Side-chain swaps in a minibinder against a CheW-like domain

A loop methionine, flexible and hydrophobic, follows a lysine and an arginine in this binding site. The target is a CheW-like domain-containing protein from Gammaproteobacteria incertae sedis, and the binder has 66 residues. Nothing here is measured: all structures and effects on binding are computed predictions.

Target sequence: MQLLLFRIADQRYALDIKQVAEIAPLTRLSHLPQAPDYIAGVMNYRGEPVPVVDICHLATGSTCAKRMSTRTVLVNYPLTDGDIRVLGLLAEGATEILQRERDQFSDPGVVQPNAPYLGDVLNEAGEMIQLVDVDALLNDEVRAIIFTDRADVSGAS

Starting binder: NLLKVFEKFLKKKGLSYEIENFAEDDDKPGKYFGYVYFKELNKYHLYQIDAKTGEIKFIDEYNYFQ

Predicted starting complex, target first:
């Protein structure tokens, strides 16, 4: 499997590049009212409004650093009804791809109940890399806020 | 200032441009990055700008997606 590596607070993480639609540099975002603070905003992606999660803020309460290596990672996000939406992820150091086999990952031995998106770990040259399950990044309440098809989200209703 | 230096560099290309982002790297004082759309190319370019030397370095190119 091919993995996009990134960082949250000096720790290394990875996500499956099969879910990645596109990787862009840090772009301007429009504010999305009523969304959780870790929703950084909305971008225009191929004519569609795409919500963007700040993964550093989601994980630690602190926003991603503005670096040249900070990227907007556009992922295909499956909804429970089988529909596929595009979600943006702000991620630090999102510039490296690693190829590894799924069986090289191990149970981390510790589970964080408040971070259900954290998965198995890989030991790479003495450093730990932890998988991020994109599908588990958001809960039902947040998905309803940011992935609405109704005009009441796009209007002043 | 540094934004004016960057704009002079962009104007010399003779292309229609829009600066989508221009910011100092939070961990590298004096190093900036610029993300620019060029209409005639239908591309985004990423640049690094050194505030001390004024050096501007092309880093990467991306497809238009807006």
């Amino acid at each position: 499997m091919q993995l996009l590596l990134f960082r949250i607070a000096d720790q290394r993480y990875a996500l499956d590049i099969k879910q990645v639609a596109e990787i862009a540099p840090l772009t301007r975002l429009s504010h999305l009212p009523q969304a959780p603070d870790y929703i950084a905003g909305v971008m225009n992606y191929r004519g569609e409004p795409v919500p963007v999660v700040d993964i550093c803020h989601l994980a630690t309460g602190s926003t991603c650093a503005k670096r040249m290596s900070t990227r907007t990672v556009l992922v295909n996000y499956p909804l429970t009804d089988g529909d596929i939406r595009v979600l943006g992820l702000l991620a630090e150091g999102a510039t490296e791809i690693l190829q590894r086999e799924r069986d090289q990952f191990s149970d981390p031995g510790v589970v964080q109940p408040n971070a259900p998106y954290l998965g198995d770990v890989l030991n790479e040259a003495g450093e730990m890399i932890q998988l991020v399950d994109v599908d588990a990044l958001l809960n039902d309440e947040v998905r309803a806020i940011i992935f609405t098809d109704r005009a009441d989200v796009s209007g002043a209703s | 200032n540094l934004l004016k230096v960057f704009e002079k560099f962009l104007k010399k290309k003779g292309l229609s441009y829009e600066i989508e982002n221009f910011a100092e790297d939070d961990d590298k004082p004096g190093k900036y990055f610029g993300y620019v759309y060029f209409k005639e190319l239908n591309k985004y370019h990423l640049y690094q700008i050194d505030a001390k030397t004024g050096e501007i370095k092309f880093i990467d190119e991306y497809n238009y997606f807006q």

At the start, the binder's loop at 25 to 27 meets the target's K66, R67 and M68. Its strands cover target A24 to R28 and also reach M68, while its tail lies along target M43 to R46. Each mutant is made from the parent, the best design so far, and its swaps are kept only if it does better.

Would the L46Y, Y64K mutant be a stronger or a weaker candidate for binding? Weaker, by prediction. In the parent, L46 rests on target P25 and Y64 only grazes target R46. The mutant cannot be placed reliably on the target. Tyrosine may crowd the proline, but neither swap is tested alone.

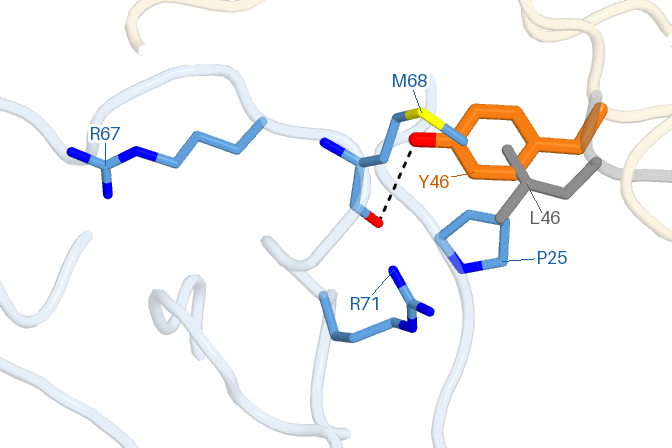
L46Y near target P25, R67, M68 and R71, with the old side chain gray, the new one orange and target residues blue. Only one of the repeated predictions is pictured each time, with dashes for its possible hydrogen bonds; the discussion ignores those that don't recur across predictions.

Does predicted binding survive D25L intact? Yes, and it improves. The loop aspartate lies against target R67 and hydrogen-bonds to the backbone of target M68, whereas leucine packs against both residues. This nonpolar contact apparently outweighs losing that bond, binder D27's salt bridge to R67 and binder Q48's contact with M68. This mutant becomes the parent.

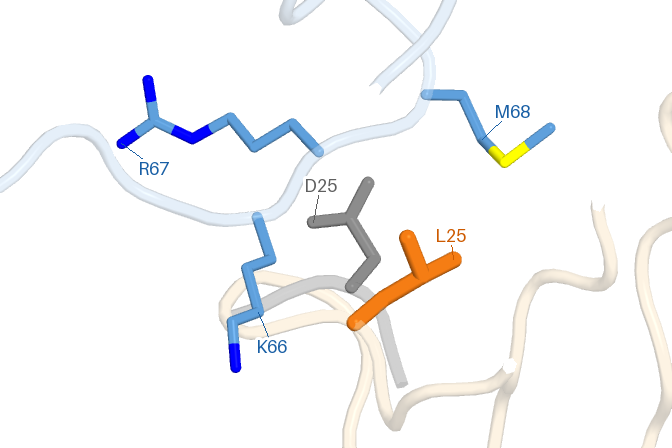
D25L beside target K66, R67 and M68.

Is the N21E, D26E mutant expected to bind more tightly than the parent? No, less tightly. The parent's N21, on the first strand, touches target T27 and R28, while its D26 sits against target A65 and K66 and hydrogen-bonds to the latter's backbone. Glutamates may be too long here, though the mutant's position is too uncertain to tell.

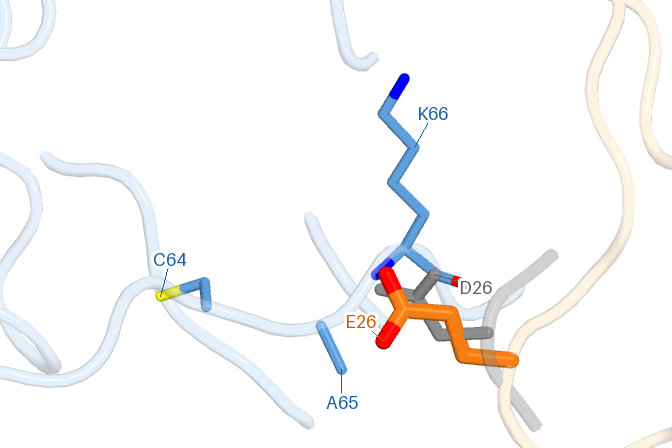
D26E beside target C64, A65 and K66.

Do L25A, F33Q and F65H leave binding unchanged? No, predicted binding falls sharply. In the parent, L25 covers target R67 and M68, F33 on the second strand meets target L26 and M68, and F65 in the tail nestles among target E22, A24, M43 and Y45. No dependable complex emerges. Every swap gives up hydrophobic surface, a plausible shared cause.

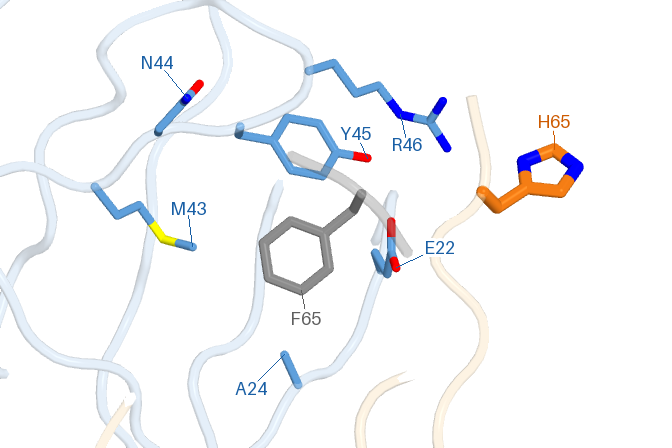
F65H, overlaid on the parent's pose, with target E22, A24 and M43 to R46.

Would Y35F with G54K make a stronger or a weaker candidate? Stronger, the prediction suggests. On the second strand, F35 keeps the tyrosine's contacts with target P25 and T27, so the hydroxyl seems dispensable. Binder position 54 has no lasting contact before or after, but Q66 gains a backbone hydrogen bond with target G47. Credit cannot be divided, and both swaps carry forward.

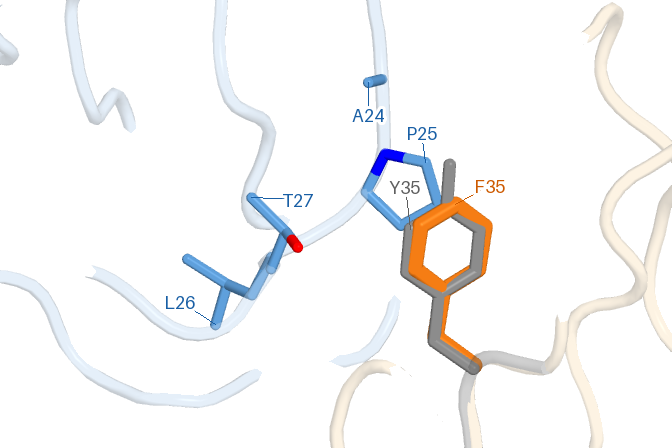
Y35F beside target A24 to T27.

Does modelled binding survive D27Y intact? No, it weakens. The loop aspartate lies against target R67, and tyrosine keeps that contact while also reaching target A65. Perhaps a negative charge beside the arginine is worth more than the added surface.

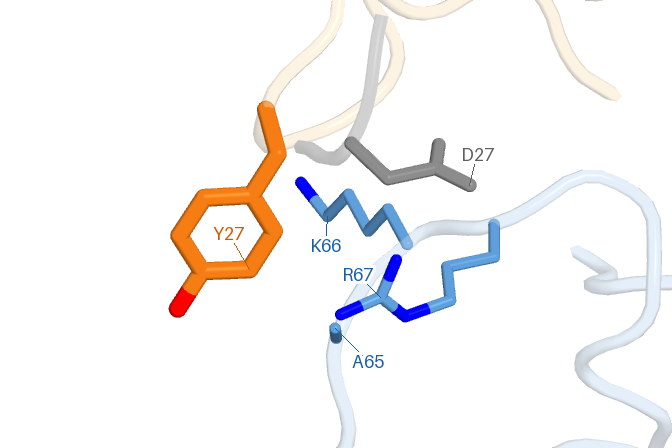
D27Y beside target A65, K66 and R67.

Does the A23M, E24Q, F65H mutant bind more tightly than the parent? No, it is predicted to bind far less tightly. On the first strand, M23 gains packing against target L26 and K66, while position 24 still only brushes K66. However, H65 loses the phenylalanine's packing and its backbone bond to target R46, and binder Q66 releases target N44 and G47. The loosened tail is the likeliest cause.

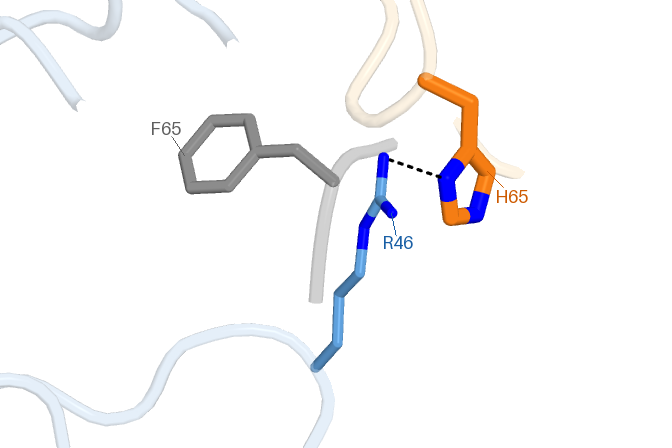
F65H near target R46, with the old binder overlaid on the new pose.

Does Q66N leave binding unchanged? No, computed binding goes down. The terminal glutamine leans on target N44 and shares a backbone hydrogen bond with target G47. Asparagine loses both and merely skims target R46. Since the amide is retained, the shorter reach probably matters.

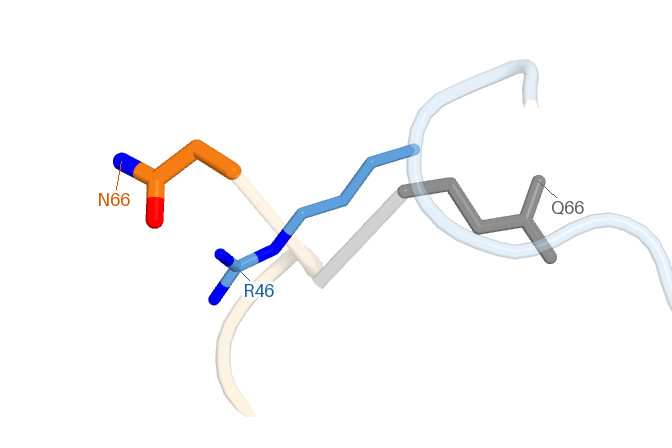
Q66N near target R46, with the old binder overlaid on the new pose.

Would the L25A, Y62Q mutant be a stronger or a weaker candidate? Much weaker, by prediction. The parent's Y62, on the fourth strand, covers target A24 and P25 and hydrogen-bonds to target R71, while its L25 contacts target R67 and M68. The mutant finds no convincing placement, perhaps because separate patches lose packing at once.

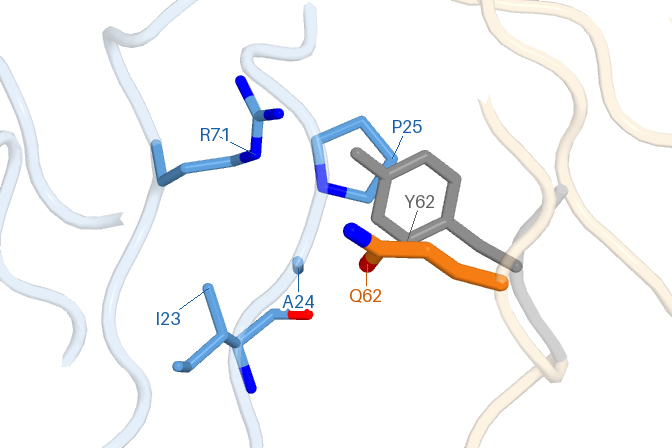
Y62Q beside target I23, A24, P25 and R71.

Does predicted binding survive Y62V intact? No, it weakens greatly. Valine still touches target P25 but loses A24 and the bond to R71, and binder F65 comes away from target A24, M43 and Y45. New salt bridges, from binder D27 and D60 to target R67 and R71 respectively, do not compensate. The ring at 62 may help seat the tail.

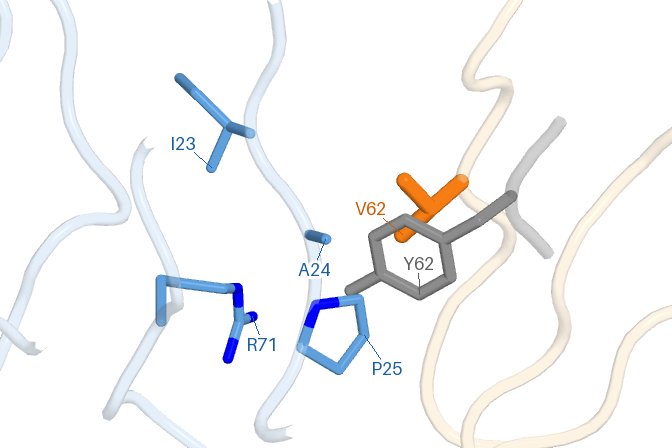
Y62V beside target I23, A24, P25 and R71.

Is the D26H, Y62L mutant expected to bind more tightly than the parent? No, far less tightly. The swaps replace the aspartate bonded to target K66's backbone and the ring over target A24 and P25. The new contacts are uncertain. Leucine may be a poor substitute for tyrosine, but histidine could share the blame.

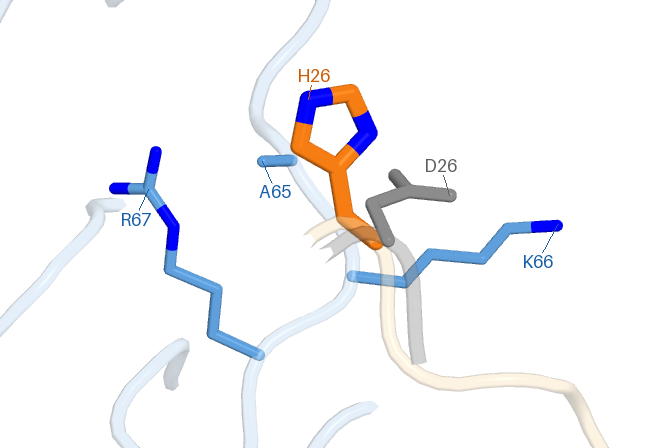
D26H, overlaid on the parent's pose, with target A65, K66 and R67.

Do L25D and D26E leave binding unchanged? No, modelled binding drops steeply. Restoring D25 trades packing against target M68 for a hydrogen bond to its backbone, and binder D27 regains its salt bridge. E26 keeps the aspartate's contacts, while binder N21 loses target T27. Removing leucine probably contributes, but the contacts do not explain so large a drop.

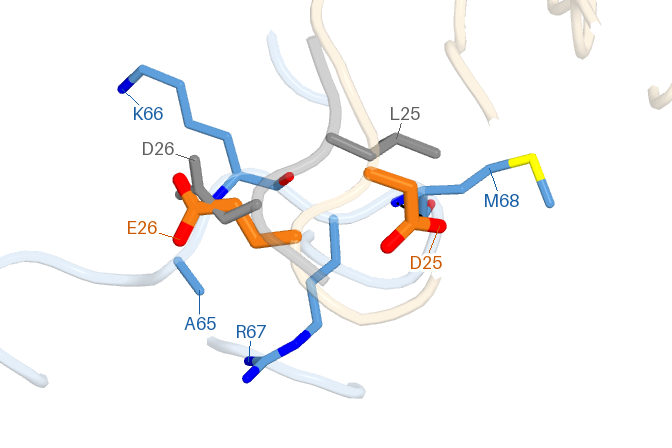
L25D and D26E beside target A65 to M68.

Would Q66Y make a stronger or a weaker candidate? A far weaker one, according to the prediction. Tyrosine still meets target N44, but the backbone hydrogen bond with target G47 disappears. With asparagine also doing worse, this position seems to suit glutamine's combination of length and slimness.

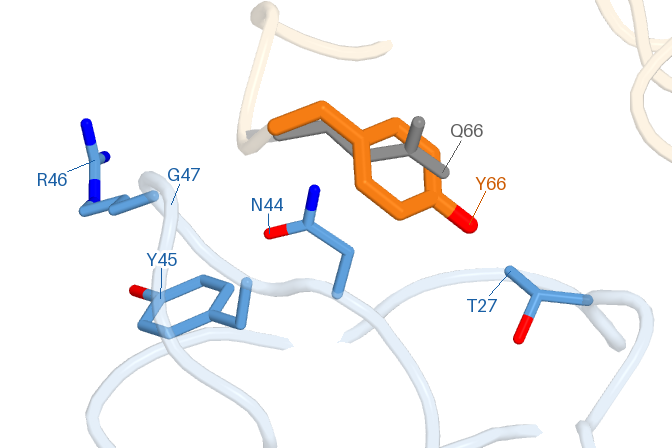
Q66Y beside target T27 and N44 to G47.

Does computed binding survive F65D intact? No, it weakens severely. Aspartate loses the ring's packing and the backbone bond to target R46, and binder Q66 again lets go of target N44 and G47. This swap isolates position 65. A small charged group is presumably ill suited to a largely nonpolar patch bordered by the target's acidic E22.

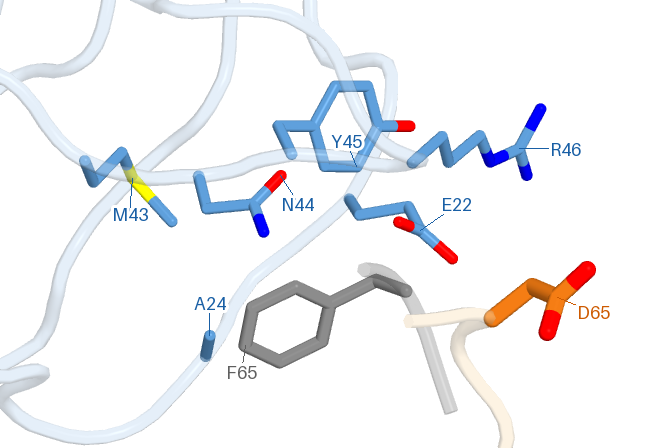
F65D beside target E22, A24 and M43 to R46.

Does the D26F, D27E, I59K mutant bind more tightly than the parent? No, far less tightly in the model. The parent's loop aspartates line target A65 to R67, and its I59, on the fourth strand, touches target M68. Without a trustworthy arrangement for the mutant, both a disturbed loop and a charge against methionine remain possible causes.

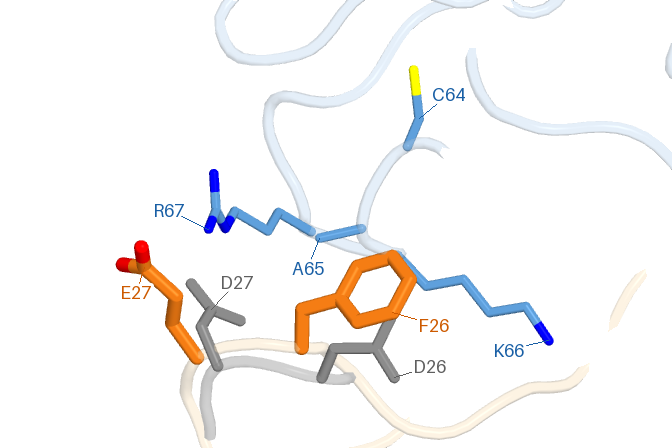
D26F and D27E, overlaid on the parent's pose, with target C64 to R67.

Does Q48K leave binding unchanged? No, predicted binding goes up. On the third strand, glutamine hardly reaches target M68, and lysine makes no consistent contact. Binder Q66 gains a backbone hydrogen bond with target R46, so the benefit may be indirect, but the local contacts do not explain it. The parent now includes K48.

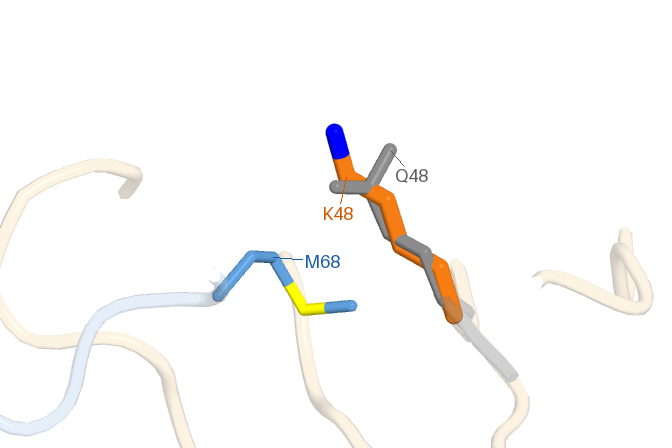
Q48K near target M68.

Would the E20D, Y62W, N63Q mutant be a stronger or a weaker candidate? Much weaker, the model suggests. Binder position 20 still bonds to target R28's backbone and now touches target T27. W62 keeps target A24 and P25 and adds a hydrogen bond to target I23's backbone, while position 63 stays marginal. Yet binder Q66 loses target N44, R46 and G47. The larger ring may displace the tail, though no swap is isolated.

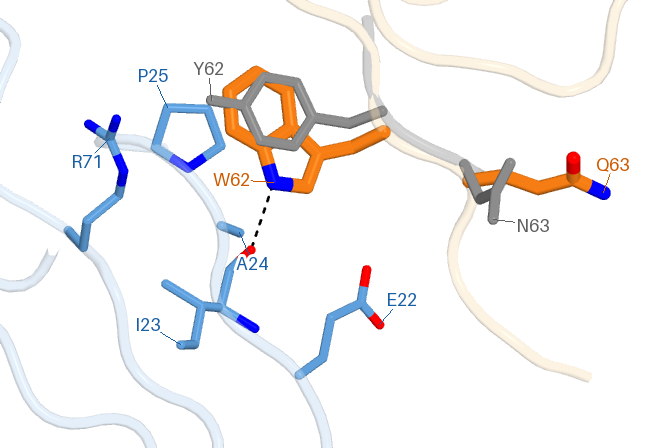
Y62W and N63Q beside target E22 to P25 and R71.

Does predicted binding survive E20Q and D27T intact? No, it weakens greatly. The parent's E20 pairs backbone to backbone with target R28, and its D27 lies against target R67. The mutant's placement is unresolved. Each swap removes a negative charge near an arginine, so lost attraction is a reasonable guess.

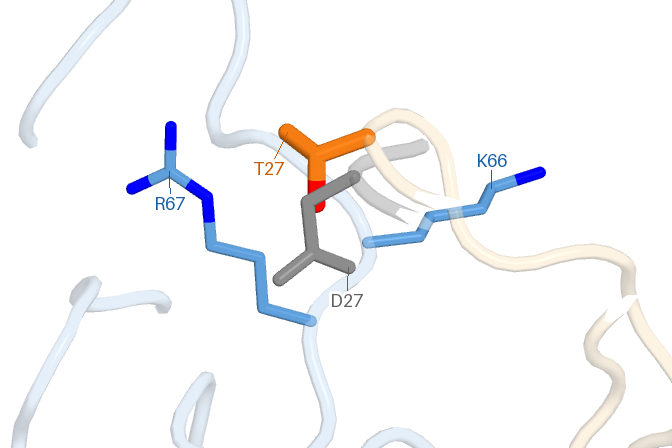
D27T, overlaid on the parent's pose, with target K66 and R67.

Is the S16T, K28E, D60E mutant expected to bind more tightly than the parent? Yes, more tightly. Binder loop positions 16 and 28 have no stable target contact before or after. Neither does D60 on the fourth strand, but the longer E60 forms a salt bridge with target R71, and binder K48 now rests on target M68. The bridge is a plausible cause, though untested alone. All three swaps are kept.

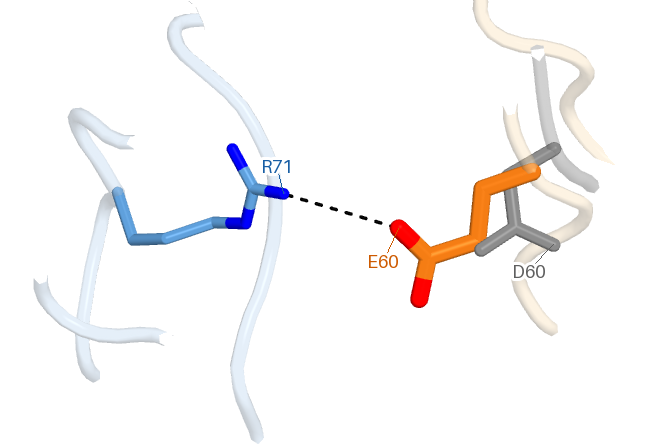
D60E near target R71.

This last mutant is the best design overall, with a confidently modelled interface and far better predicted binding than the start. It carries S16T, D25L, K28E, Y35F, Q48K, G54K and D60E.

Final binder: NLLKVFEKFLKKKGLTYEIENFAELDDEPGKYFGFVYFKELNKYHLYKIDAKTKEIKFIEEYNYFQ

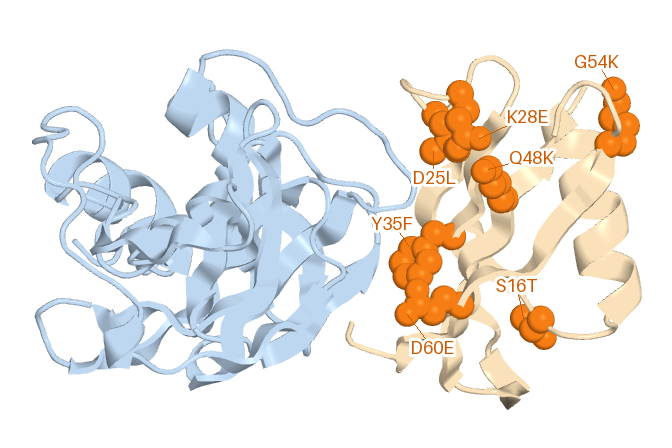
The final complex, with the target pale blue, the binder pale orange and side chains that differ from the start as orange spheres.

Against this target, the predictions favor hydrophobic packing framed by backbone hydrogen bonds. Single swaps give the clearest support to the binder's F65 against target A24, M43 and Y45, its Y62 over target A24 and P25, its Q66 along target N44 to G47, and its L25 against target R67 and M68. The binder's nonpolar F33, F35, L46 and I59 complete the packing around target P25 to T27 and M68, although their individual importance is less certain.

The predictions also favor aspartates at binder positions 26 and 27 beside the target's basic loop, lysine over glutamine at 48, and probably a glutamate at 60 to reach target R71. They argue against polar replacements for F65, smaller side chains at 62, and a shorter or bulkier residue at 66. Above all, they disfavor gaining contacts elsewhere at the cost of unseating the binder's tail.